Nanobody variants against the bacterial protein FL622_14805

The target is FL622_14805, a bacterial protein of the UPF0102 family. The site spans one face of a helix, the edge of a neighbouring strand and the C-terminal tail.

Target sequence: MTEARQSLGRWGEEVAARYLERRGLRVLHRNLRTPVGEIDILAREGKTLVFVEVKTRRSLAFGSPQEAVGPTKQRQILRAAQWHLSGAAPRTTVRFDVVAILAGPGEPVIEHIVNAFGLD

Starting nanobody: EVQLVESGGGLVQPGGSLRLSCAASGFAVSALHLAWYRQAPGKGRELVAGIFTDGDTYYADSVKGRFTISRDNAKNTLYLQMNSLRPEDTAVYYCAAIVRDSVKGEFILHWGQGTLVTVSS

Numbering runs sequentially along each chain, without an antibody scheme. All structures and outcomes here are computed, and none has been confirmed by experiment. Each step mutates the working design, the best nanobody so far, and is compared with it.

We begin with F107M/I108V in CDR3. F107 pairs its backbone with target V94 and rests on G118 and L119, while I108 lies against target R91. The pair is expected to help and enters the working design. M107 keeps the pairing and packs against target V94 and G118, and V108 still meets R91, although nanobody E106 loses its salt bridge to target R95. Flexible methionine may fit the strand edge better, but the credit cannot be divided.

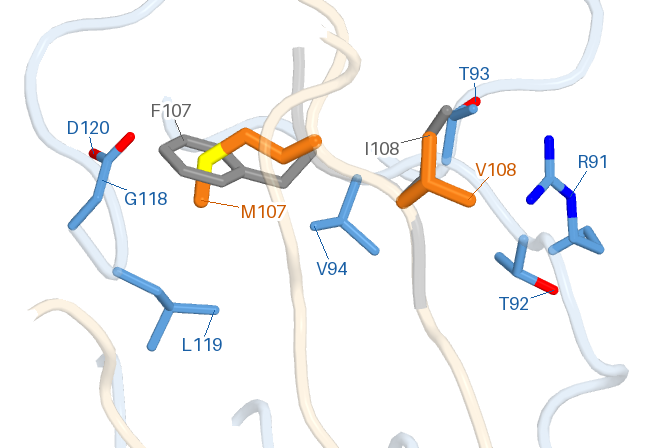
F107M/I108V near target R91, V94 and G118, with old side chains gray, new ones orange and target residues blue. In every panel, a dashed line is a polar contact in that particular model; only those that persist from model to model count as bonds in the text.

F52V/L109V shortens two side chains. F52 in CDR2 covers R75, L78 and R79 on the target helix, and L109 in CDR3 touches target A88 and T92 while pairing with the backbone of R91 and T92. This is expected to hurt badly. V52 hardly reaches the helix, whereas V109 keeps the pairing and meets target L85 and T92. Lost helix coverage is a plausible cause, though either mutation could be responsible.

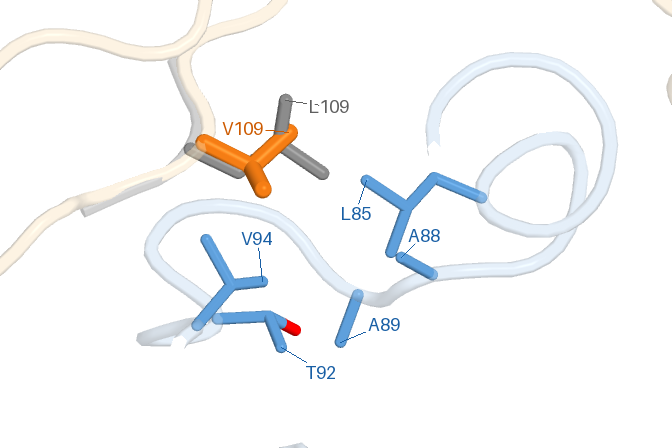
L109V beside target L85, A88 and T92.

M107I replaces the methionine lying against target V94 and G118. It is expected to hurt severely, and the nanobody can no longer be placed with confidence. There are no reliable contacts to interpret, but isoleucine's branch next to the backbone may be awkward here.

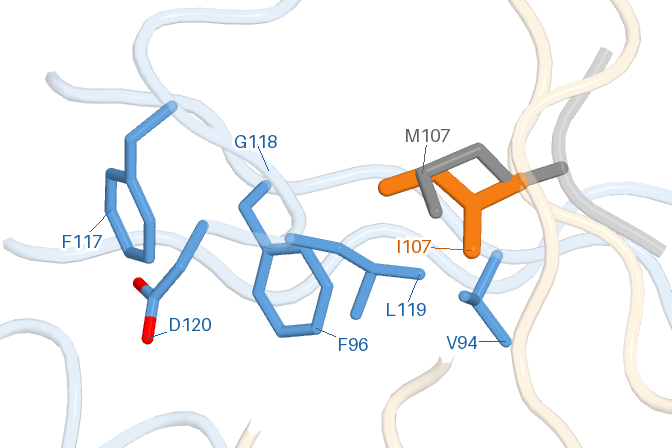
M107I among target V94, F96, G118 and L119.

H33F/L109T alters CDR1's H33, which hydrogen-bonds to target Q82 and the L119 backbone, along with the leucine beside target A88 and T92. The combination is expected to hurt greatly. No dependable arrangement emerges, so the loss of histidine's polar groups cannot be separated from the loss of leucine's bulk.

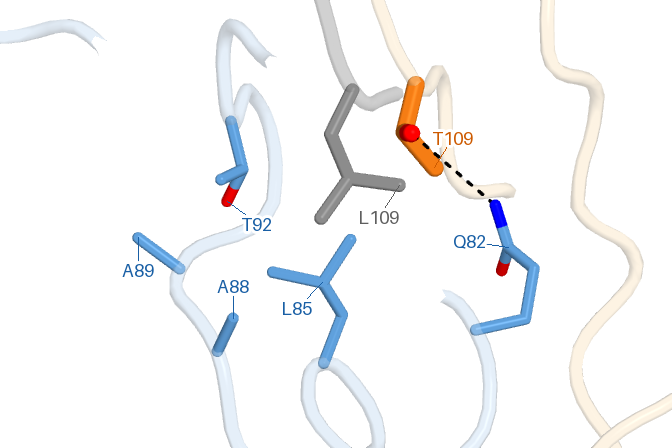
L109T near target L85, A88 and T92.

H110Q exchanges a CDR3 histidine that leans on target R91, and is expected to hurt. Glutamine only grazes R91, and neighbouring nanobody W111 loses its packing against target S86. A flat ring probably supports the arginine better than a flexible amide does.

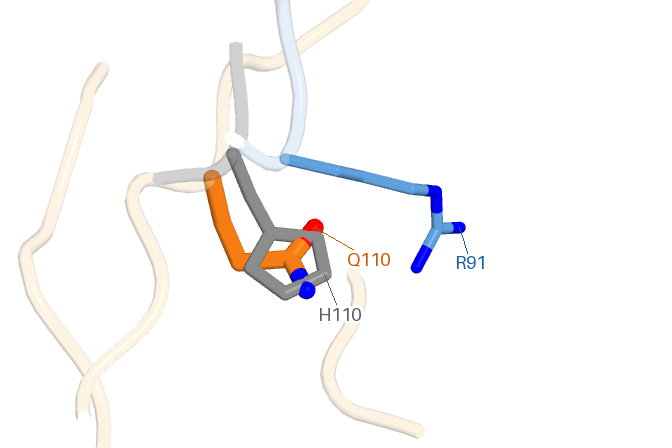
H110Q next to target R91.

With L109Q, the leucine against target A88 and T92 changes alone. This is expected to hurt a great deal. Glutamine retains the backbone pairing and touches target L85, but nanobody H110 comes away from target R91, and W111 loses its contacts with target S86 and A88. A hydrophobic side chain here seems to seat this whole stretch.

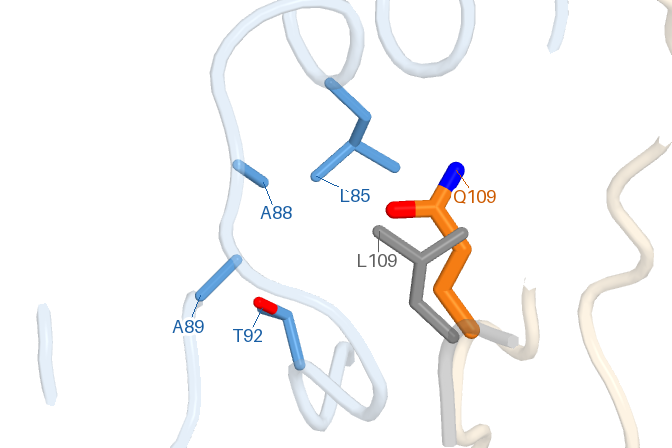
L109Q with target L85, A88, A89 and T92.

In CDR1, L32A trims a leucine that touches D120, the target's terminal residue. The mutation is expected to help and is carried forward. Alanine only brushes target L119, and nanobody H33 loses its backbone bond there, but nanobody T53 and R45 gain hydrogen bonds to the backbones of target L119 and S86, respectively. Less bulk may let the tail settle against CDR2.

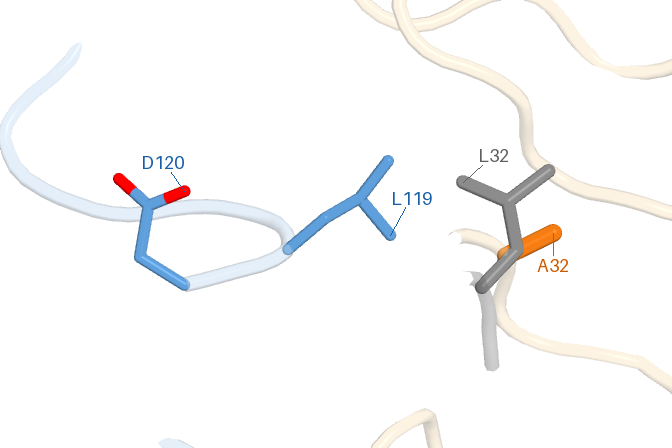
L32A beside target L119 and D120.

M107N puts an amide where methionine now contacts target V94, F96, G118 and L119. It is expected to hurt. Asparagine adds a hydrogen bond to the V94 backbone but gives up F96 and G118, which suggests that the bond cannot replace methionine's nonpolar reach.

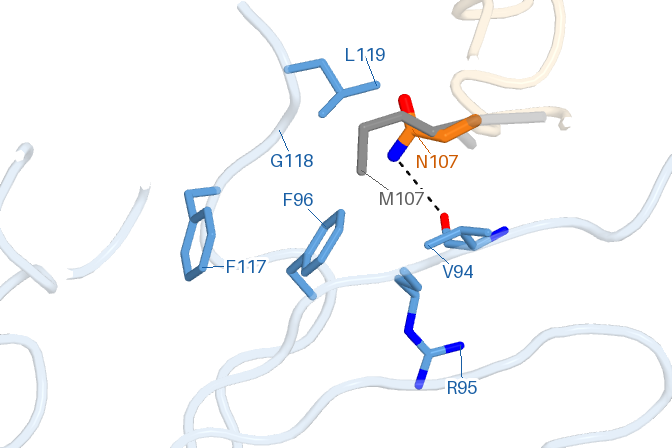
M107N among target V94, F96, G118 and L119.

A32K/R100L changes two residues that skim the target's tail, A32 near L119 and CDR3's R100 near G118 through D120. Together they are expected to hurt substantially. K32 makes a salt bridge to target D120, which L100 scarcely touches, but nanobody H33 and T53 lose their contacts with target L119. Renewed bulk at 32 may be the trouble, as may the removal of arginine near an acidic terminus.

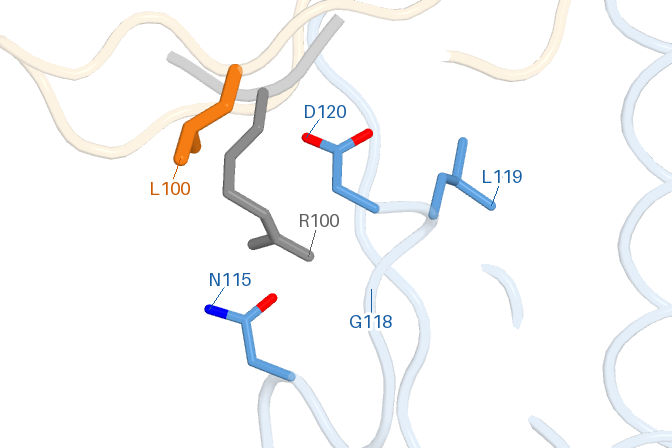
R100L near target G118, L119 and D120.

M107L/V108P replaces both the methionine between the target's strand and tail and the valine on target R91. This step is expected to hurt sharply. L107 stays paired with target V94 and touches F96 and L119, but P108 makes little contact, and nanobody L109 loses its backbone bond to target R91. Proline may distort the paired strand, although leucine's share is unknown.

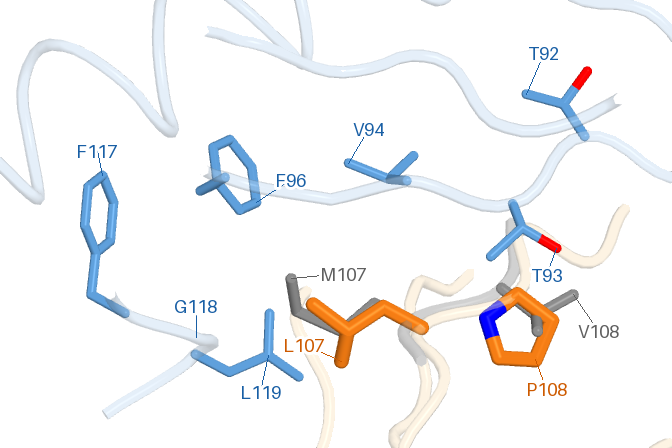
M107L/V108P along target T92, T93, V94, F96 and L119.

A32W introduces a large ring where alanine lightly meets target L119. It is expected to hurt. Tryptophan packs against target L119 and D120, and nanobody R100 gains a salt bridge to D120, yet T53 loses its bond to the target backbone. That bond is also missing with leucine or lysine at 32, consistent with the tail needing room.

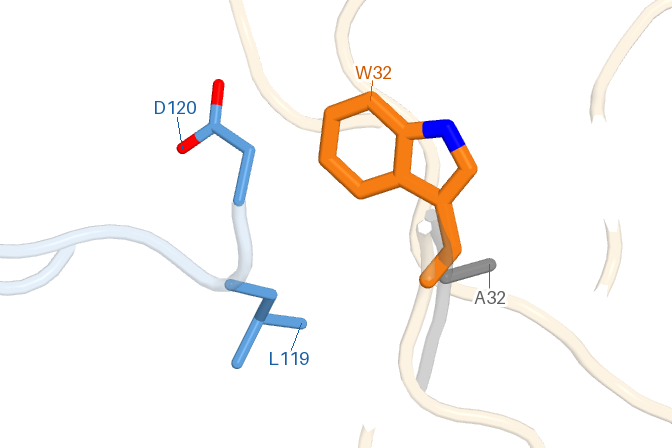
A32W beside target L119 and D120.

A35R lengthens a CDR1 alanine that just reaches target Q82. The change is expected to hurt heavily and leaves no trustworthy model of the complex. There may be too little space against the helix for a long, charged side chain.

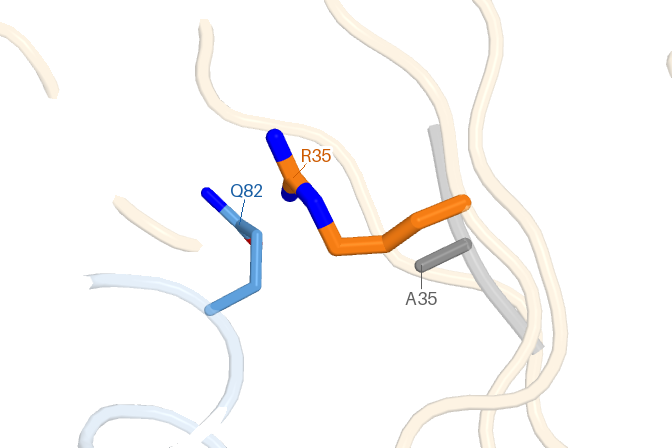
A35R facing target Q82.

F52L swaps the ring over target R75, L78 and R79 for an aliphatic side chain. It is expected to help, and the working design takes it on. Leucine holds R75 and L78. Nanobody H33 gains a hydrogen bond to the target G118 backbone, and L34 and Y58 add contacts with target Q82, while D56 loses its salt bridge to target R75. Leucine perhaps lets its neighbours approach while keeping a reach that valine lacks.

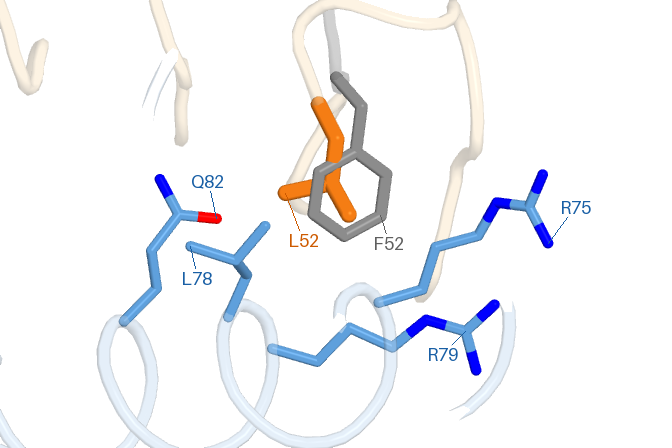
F52L against target R75, L78, R79 and Q82.

D54G removes a CDR2 aspartate that forms a salt bridge with target R75. It is expected to make little difference, so D54 stays. Glycine has no steady target contact, suggesting that the bridge contributes little on balance.

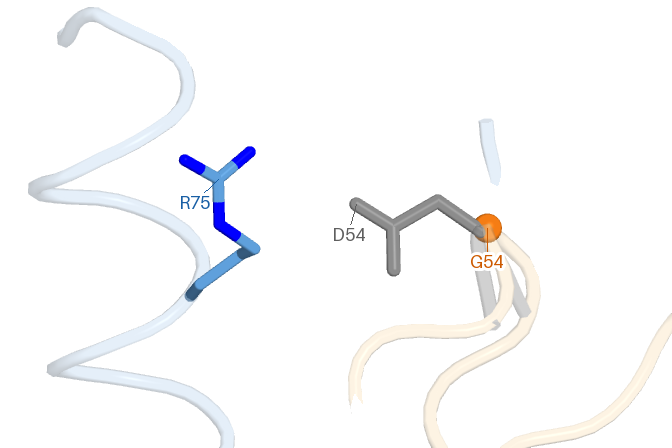
D54G near target R75.

H33N changes the histidine that now touches target L78 and L119 and bonds to the G118 backbone. The expected effect is neutral, and H33 is retained. Asparagine keeps only L119, while nanobody A35 and Y37 gain contacts with target Q82 as L34 and Y58 lose hydrogen bonds to it. These exchanges may roughly cancel.

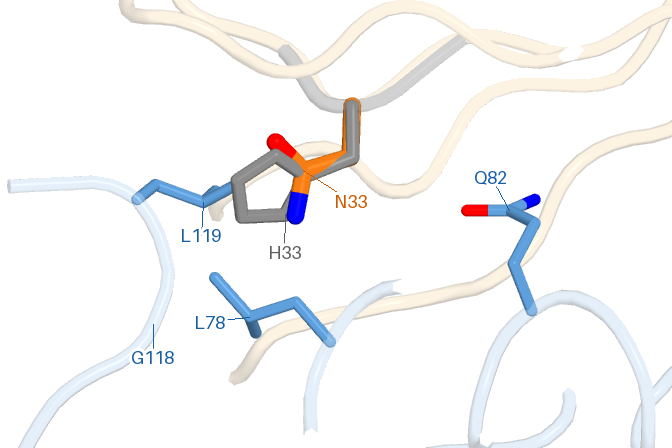
H33N among target L78, Q82, G118 and L119.

A31Y enlarges a CDR1 alanine at the fringe of target L119. It is expected neither to help nor to hurt, and is not adopted. Tyrosine's contact is just as faint, probably because this position sits outside the main interface.

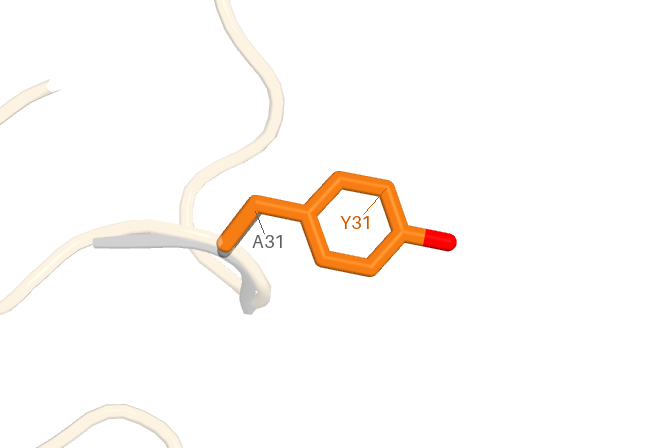
A31Y, with no target residue close enough to be drawn.

The best design overall carries L32A/F52L/F107M/I108V. Its interface is confidently modelled and predicted to be far better than that of the start.

Final nanobody: EVQLVESGGGLVQPGGSLRLSCAASGFAVSAAHLAWYRQAPGKGRELVAGILTDGDTYYADSVKGRFTISRDNAKNTLYLQMNSLRPEDTAVYYCAAIVRDSVKGEMVLHWGQGTLVTVSS

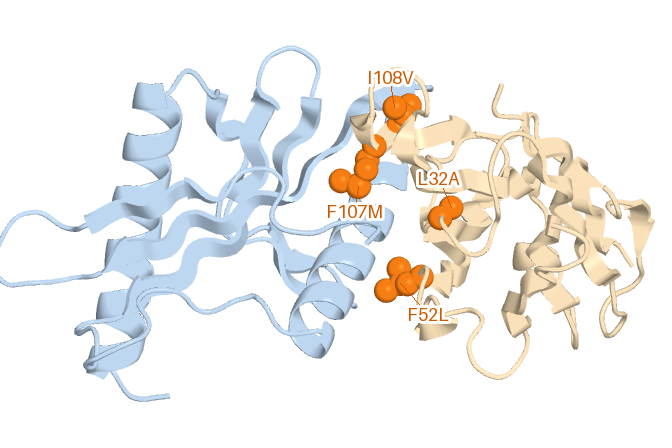
The final complex, with the target pale blue, the nanobody pale orange and side chains that differ from the start as orange spheres.

Against this target, the predictions favor a CDR3 that pairs its backbone with target R91, T92 and V94, presenting a long, unbranched methionine at 107, a hydrophobic leucine at 109 and a histidine ring at 110. They prefer a medium-sized leucine at 52 against the helix, and small side chains at 32 and 35. Framework Y37, R45, L47 and W111 also contact the helix and the loop after it, though none is varied here. Nanobody positions 31, 33 and 54 tolerate the single substitutions tried.

The predictions disfavor isoleucine or asparagine at 107, a polar side chain at 109, bulk at 32 and arginine at 35, and proline at 108 is suspect from a paired mutation. An added hydrogen bond or salt bridge is no assurance of better predicted binding when the fit around it suffers.